The target is the 10 kDa anti-sigma factor of Enterobacteria phage T4. Its site is a largely helical surface with a hydrophobic centre and a charged rim, approached here by a minibinder of 72 residues.

Target sequence: MNKNIDTVREIITVASILIKFSREDIVENRANFIAFLNEIGVTHEGRKLNQNSFRKIVSELTQEDKKTLIDEFNEGFEGVYRYLEMYTNK

Starting binder sequence: SPPKTLGELLREMLERKLSPKGVDKVPDINEALFERLMAQGGGPALARVVVPAKEVEVFEKSLREVYAADRQ

Predicted complex (target, then binder):
């Protein structure tokens, strides 16, 4: 059973790798990023991601979950998290 | 080891749940290999780029070091 935080941890990890190696263009495009995540097999509760589930998963993180993720990653990952929040608000 | 796609290598890294502890930052990550492979795919098709068998171990090491550095 995957909690939302576990799925978001995978999402942030993939985004960080793409950004670090000059493929931020994929992260910046929600449809491309979700498709990339699906191509590598990132799932939530056994299901492929789509725009609705992606938004819901990120938006349902508690402030405590967000703090946990920020503490696990270095300061640079706050930028990655802003992309994820952008997708949930737009 | 057999050749693997970039997507397979990323999936395997995520499944291992690697800890970033204790990894020295390598000042010379194989950036040329990363740039060459990362440039070959357009958008989601990047996940299907093939890493040749002789480069799989180097790429896996480089991914692990990047992953560990980002989680410190």
């Amino acid at each position: 059973m995957n909690k939302n935080i576990d799925t978001v941890r995978e999402i942030i990890t993939v985004a960080s790798i793409l950004i670090k190696f000059s493929r931020e263009d994929i992260v910046e495009n929600r449809a491309n990023f979700i498709a990339f995540l699906n191509e590598i097999g990132v799932t939530h509760e056994g299901r492929k991601l789509n725009q609705n589930s992606f938004r819901k998963i990120v938006s349902e993180l508690t402030q405590e979950d967000k703090k946990t993720l920020i503490d696990e990653f270095n300061e640079g990952f706050e930028g990655v998290y802003r992309y994820l929040e952008m997708y949930t608000n737009k | 080891s057999p050749p693997k796609t970039l997507g397979e290598l990323l999936r395997e890294m995520l499944e291992r749940k690697l800890s970033p502890k204790g990894v020295d930052k390598v000042p010379d990550i194989n950036e040329a290999l990363f740039e060459r492979l990362m440039a070959q795919g357009g958008g989601p098709a990047l996940a299907r780029v093939v890493v040749p068998a002789k480069e799989v171990e180097v790429f896996e090491k480089s991914l692990r070091e990047v992953y560990a550095a980002d989680r410190q």

Target residues Ile17, Phe21, Phe36 and Ile40 supply much of the nonpolar surface, while Glu10, Lys20, Arg23 and Glu39 supply charge. All structures and outcomes below come from computation, and none rests on a measured affinity. Each variant is made from, and compared with, the best design so far, called the incumbent.

## Positions 11 and 41

The first variant changes binder Arg11 to Ser and Gly41 to Trp. Arg11, in helix 1, hydrogen-bonds to the backbone of target Gly41, while the binder's own Gly41, in a loop, makes a backbone hydrogen bond to target Arg23. The result is a large predicted loss. No reliable binding mode emerges, and disruption of either bond could be responsible.

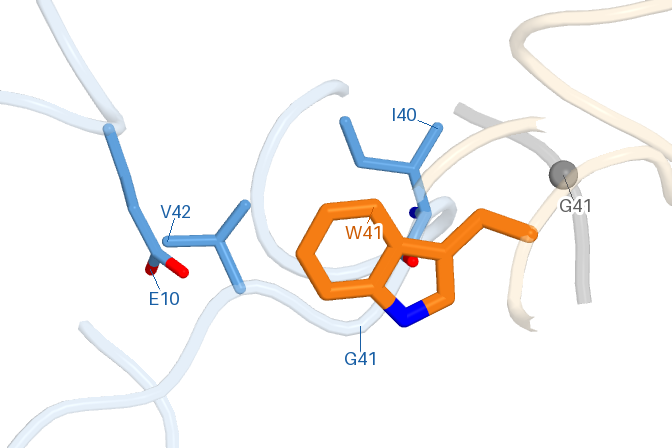
Gly41 to Trp, with the old residue in gray, the new in orange, and target Glu10, Ile40, Gly41 and Val42 in blue. Here and below, any dashes link polar atoms that lie close in one sampled model; the text counts only contacts that most of the models share.

## Position 44

Pro44 to His replaces a helix 3 residue that rests against target Asn32 and Ala35. The mutation is predicted to destabilize the complex greatly. The binder's placement becomes uncertain, perhaps because compact, rigid proline fits where histidine cannot.

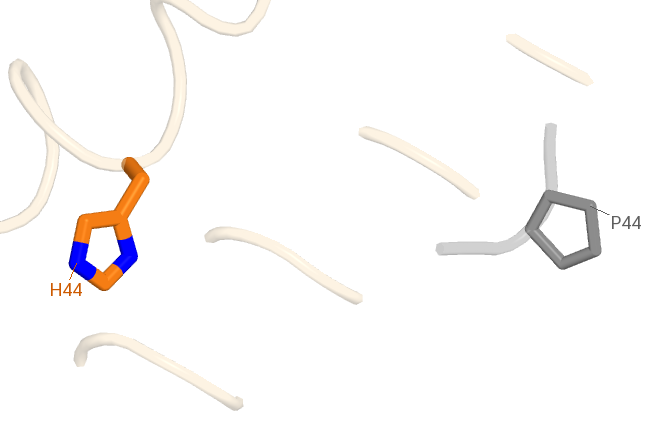
Pro44 to His, with the old binder superimposed on the new pose.

## Positions 21, 70 and 71

Lys21 to Ala accompanies Asp70 to Glu and Arg71 to Lys. Lys21, in helix 2, has no stable contact. In helix 4, Asp70 forms a salt bridge with target Lys20 and touches Phe77, while Arg71 lies near the like-charged target Arg9. The variant underperforms in silico. It docks differently, with the Ala21 backbone bonding to target Lys20 and both helix 4 positions disengaged. Losing the salt bridge may outweigh any relief of repulsion.

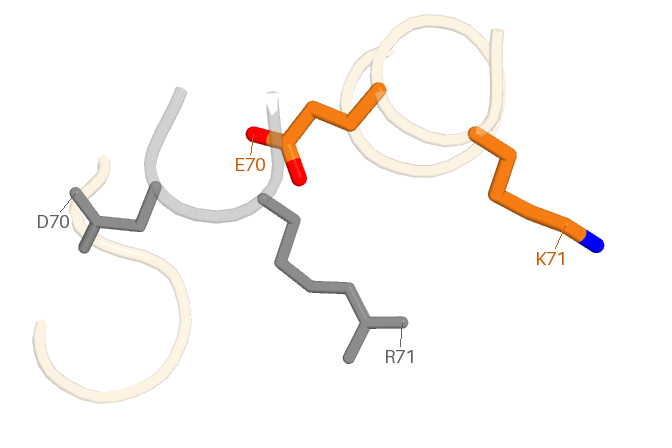
Asp70 to Glu and Arg71 to Lys, with the old binder overlaid on the new pose.

## Position 14

Leu14 to Lys alters a helix 1 residue lying against target Glu10, Thr13 and Val14. The predicted effect is strongly negative, and no dependable pose remains. Although lysine could in principle pair with Glu10, this patch appears to need nonpolar packing.

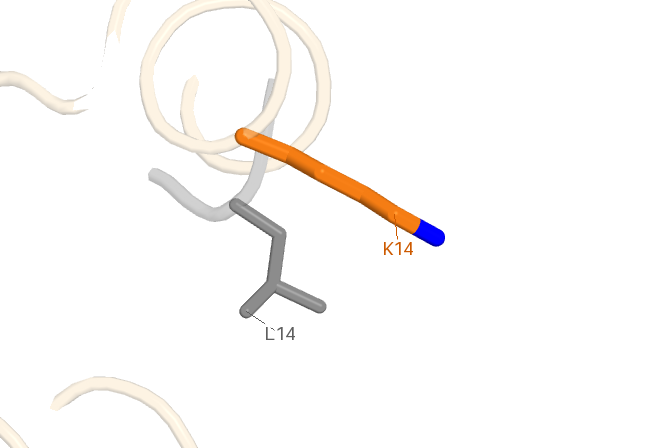
Leu14 to Lys, shown with the binders superimposed.

## Position 7

Gly7 to Ser adds a side chain where helix 1 only grazes target Ile40. This variant is expected to be a much weaker binder. Its contacts cannot be assigned, but there may be too little room even for serine.

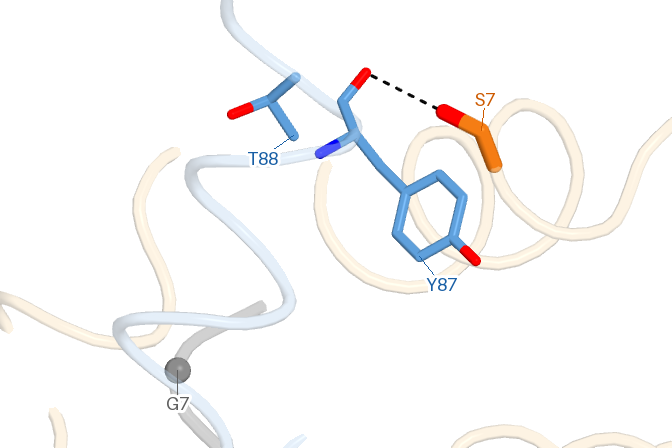
Gly7 to Ser, with target Tyr87 and Thr88.

## Position 70

Asp70 to Leu removes the carboxylate that pairs with target Lys20 beside Phe77. A large predicted loss follows, with no trustworthy docking arrangement. Added hydrophobicity apparently cannot replace the charge pair.

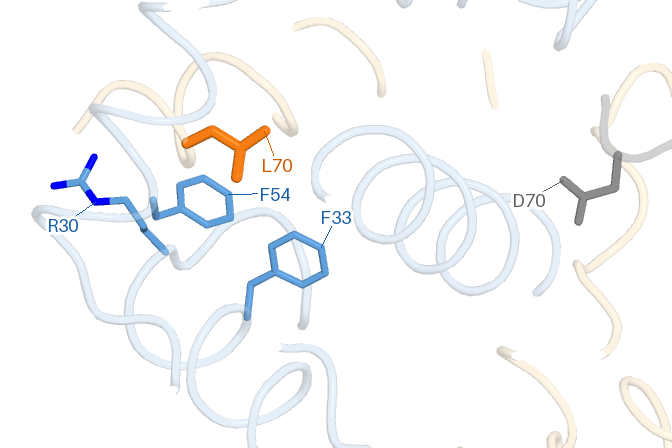
Asp70 to Leu, with target Arg30, Phe33 and Phe54.

## Positions 11, 38 and 41

This variant combines Arg11 to Tyr, Met38 to Lys and Gly41 to Glu. Arg11 and Gly41 make the hydrogen bonds described above; Met38, in helix 2, contacts target Phe21 and Arg23 and bonds to the latter through its backbone. The combination is predicted to destabilize the complex severely. The pose is unresolved, and a charge beside Phe21 is only one of several possible causes.

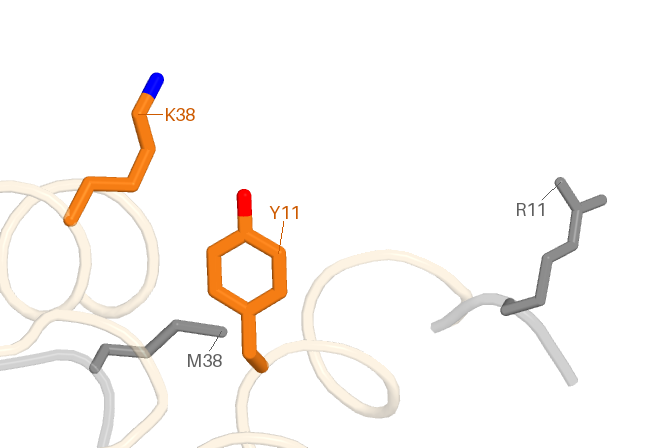
Arg11 to Tyr and Met38 to Lys, shown in overlay.

## Positions 38 and 71

Met38 to Tyr changes the residue against target Phe21 and Arg23, and Arg71 to Lys changes the one near target Arg9. The predicted effect is about neutral, so the starting design remains the incumbent. In a shifted pose, Tyr38 meets target Ser22 and Arg23, and Lys71 has no lasting partner. Binder Val26 reaches target Lys20 and Phe21, and binder Gly22 bonds to target Asn74, possibly offsetting the lost bond between binder Gly41 and target Arg23.

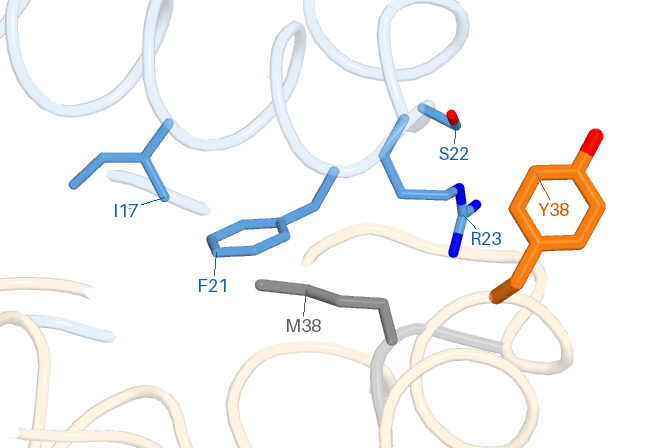
Met38 to Tyr, with target Ile17, Phe21, Ser22 and Arg23.

## Positions 11 and 72

Arg11 to Lys keeps the charge of the residue bonded to target Gly41, while Gln72 to Tyr alters the binder's unengaged terminus. The variant underperforms badly in silico and cannot be placed reliably. Arginine's guanidinium group may matter beyond its charge, although Arg11 has not been changed alone.

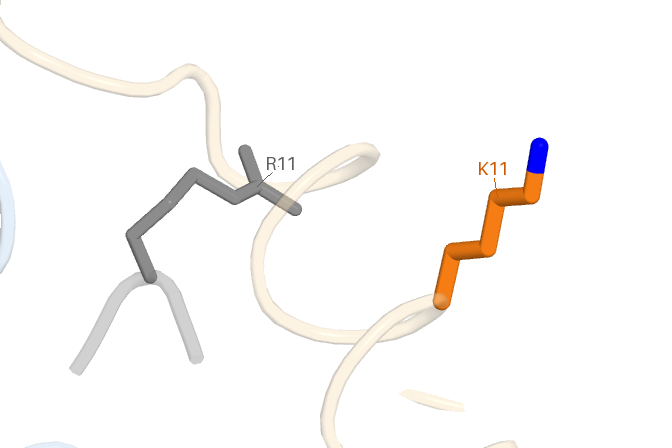
Arg11 to Lys, with the old binder laid over the new pose.

## Positions 29 and 64

Ile29 to Glu in helix 2 and Arg64 to Asp in helix 4 affect residues without persistent target contacts. The predicted effect is strongly negative, leaving no clear pose. Interface contacts do not explain this; the binder's own fold may be disturbed.

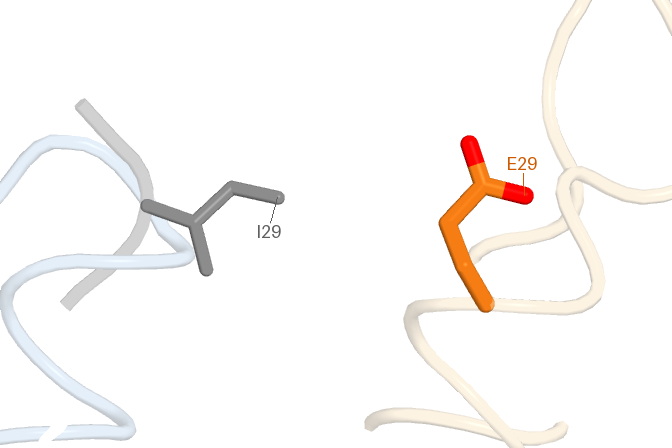
Ile29 to Glu, shown with the binders superimposed.

## Positions 7, 23 and 70

Gly7 to Ser is combined with Val23 to Lys and Asp70 to Glu. Gly7 skims target Ile40, Val23 in helix 2 has no regular partner, and Asp70 pairs with target Lys20. The variant is expected to be a far weaker binder, and its position is indeterminate. Ser7 could suffice to explain this, given its effect alone.

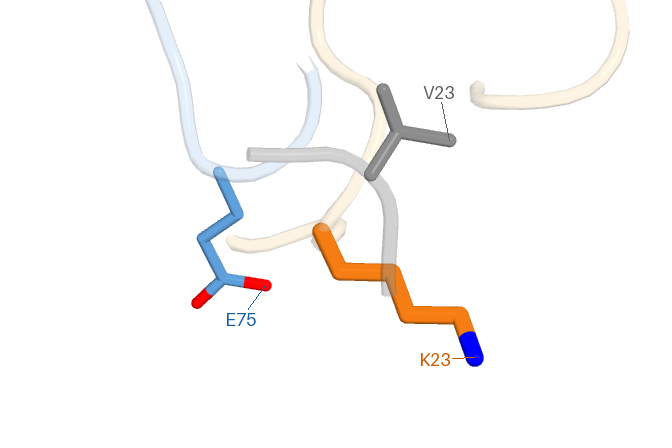
Val23 to Lys, with target Glu75.

## Positions 24, 29 and 38

Helix 2 receives Asp24 to Asn, Ile29 to Glu and Met38 to Phe. Of the old residues, only Met38 consistently touches the target, at Phe21 and Arg23. The variant outperforms the starting design in silico and becomes the incumbent. Phe38 keeps methionine's contacts and adds target Ile17 and Leu18, while binder Glu35 meets target Phe21. Asn24 brushes target Lys20, and Glu29 stays unengaged. The ring plausibly fills the hydrophobic patch better, but this variant alone cannot assign credit.

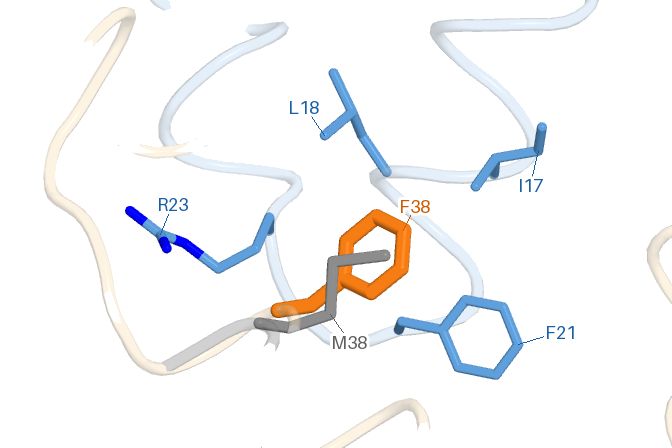
Met38 to Phe, with target Ile17, Leu18, Phe21 and Arg23.

## Positions 23 and 38

Val23 to Lys and Phe38 to Tyr come next. Val23 now lies against target Ile17 and Lys20, and Phe38 spans target Ile17, Leu18, Phe21 and Arg23. The pair brings a large predicted loss. Lys23 forms a salt bridge with target Glu75, and Tyr38 retains only Arg23. Hydrogen bonds appear elsewhere, but binder Leu10, Glu35 and Gly41 lose contacts. The new polar interactions seem a poor exchange for hydrophobic packing.

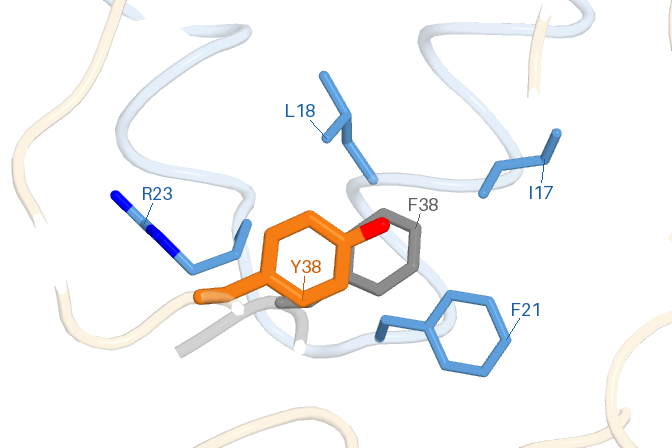
Phe38 to Tyr, with target Ile17, Leu18, Phe21 and Arg23.

## Position 38

Phe38 to Met removes the ring from the same patch while keeping Asn24 and Glu29. The reversion is predicted to destabilize the complex greatly, and no convincing pose survives. This isolates Phe38 as important in this background, probably through its broader nonpolar contact.

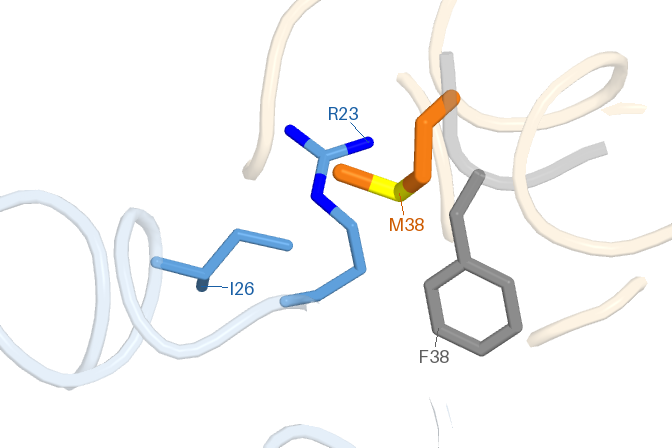
Phe38 to Met, with target Arg23 and Ile26.

## Position 3

Pro3 to Glu changes an N-terminal loop residue with no sustained target contact. There is a slight predicted gain, and the mutation is carried forward. Glu3 is likewise unengaged, and binder Glu35 loses its contact with target Phe21, so the contacts offer no explanation.

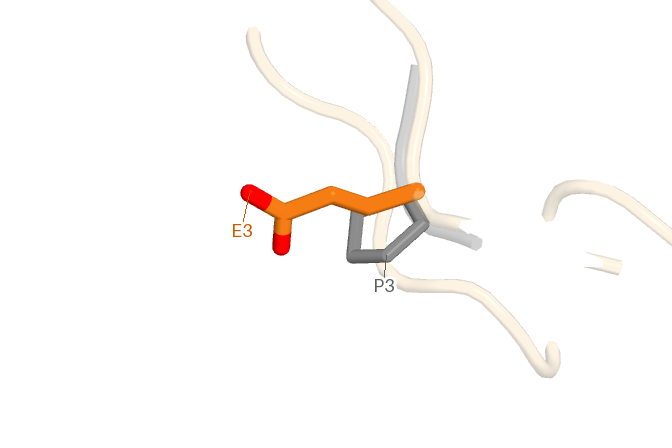
Close-up of Pro3 to Glu.

## Positions 27 and 50

Pro27 to Leu in helix 2 and Val50 to Glu in a loop replace residues that make no consistent contact. The pair is predicted to stabilize the complex, and both mutations are kept. Leu27 settles against target Ile17, Lys20 and Phe21, whereas Glu50 finds no partner. Binder Asp28 gains a salt bridge to target Lys20, and binder Pro20 and Val23 reach target Glu72 and Thr13, respectively. Binder Met13, Val23 and Leu46 each give up a contact. Leucine may both add packing and regularize the helix, although its effect is not isolated.

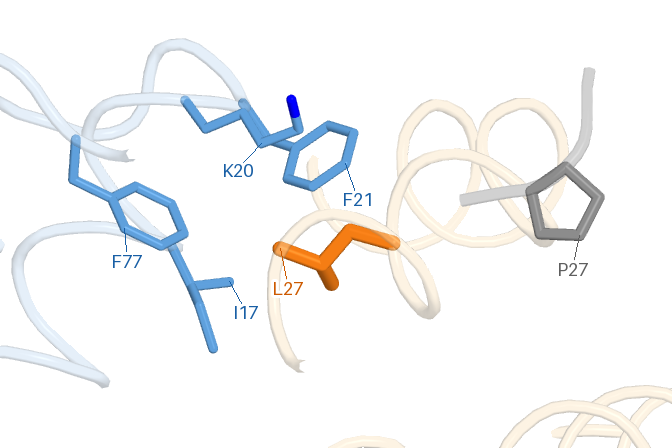
Pro27 to Leu, with target Ile17, Lys20, Phe21 and Phe77.

## The resulting design

This last variant is the best overall and is expected to be a much stronger binder than the starting design. It carries Pro3 to Glu, Asp24 to Asn, Pro27 to Leu, Ile29 to Glu, Met38 to Phe and Val50 to Glu.

Final binder sequence: SPEKTLGELLREMLERKLSPKGVNKVLDENEALFERLFAQGGGPALARVEVPAKEVEVFEKSLREVYAADRQ

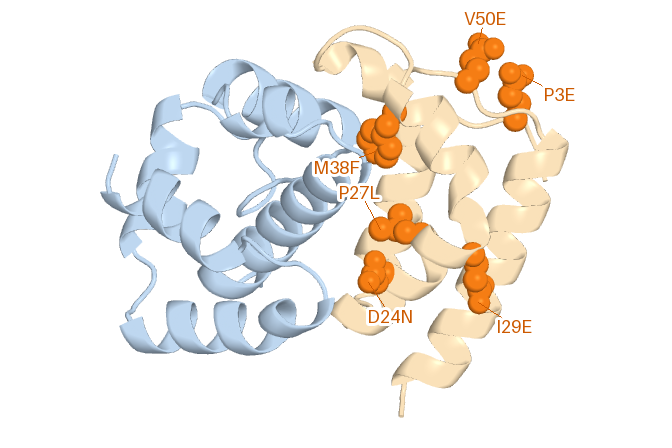
The final complex, with the target in pale blue, the binder in pale orange and the mutated side chains as orange spheres.

The predictions favor nonpolar coverage of the target surface around Ile17 and Phe21. The binder provides it through leucines at 10, 14 and 27, valine at 23, and phenylalanines at 34 and 38, with single mutations supporting Leu14 and Phe38 most directly. Compact residues appear preferable at binder Gly7 and Pro44, and possibly at Gly41, whose backbone bonds to target Arg23.

Around this core, the final model favors complementary charges: binder Arg11, Lys21, Asp28 and Arg48 pair with target Glu10, Glu75, Lys20 and Glu39, respectively. An acidic partner for Lys20 recurs, supplied by Asp70 at the start and by Asp28 at the end. The predictions argue against lysine at the hydrophobic positions, tyrosine in place of Phe38, replacement of Arg11 and enlargement of the compact residues, although several of these cautions rest on combined mutations.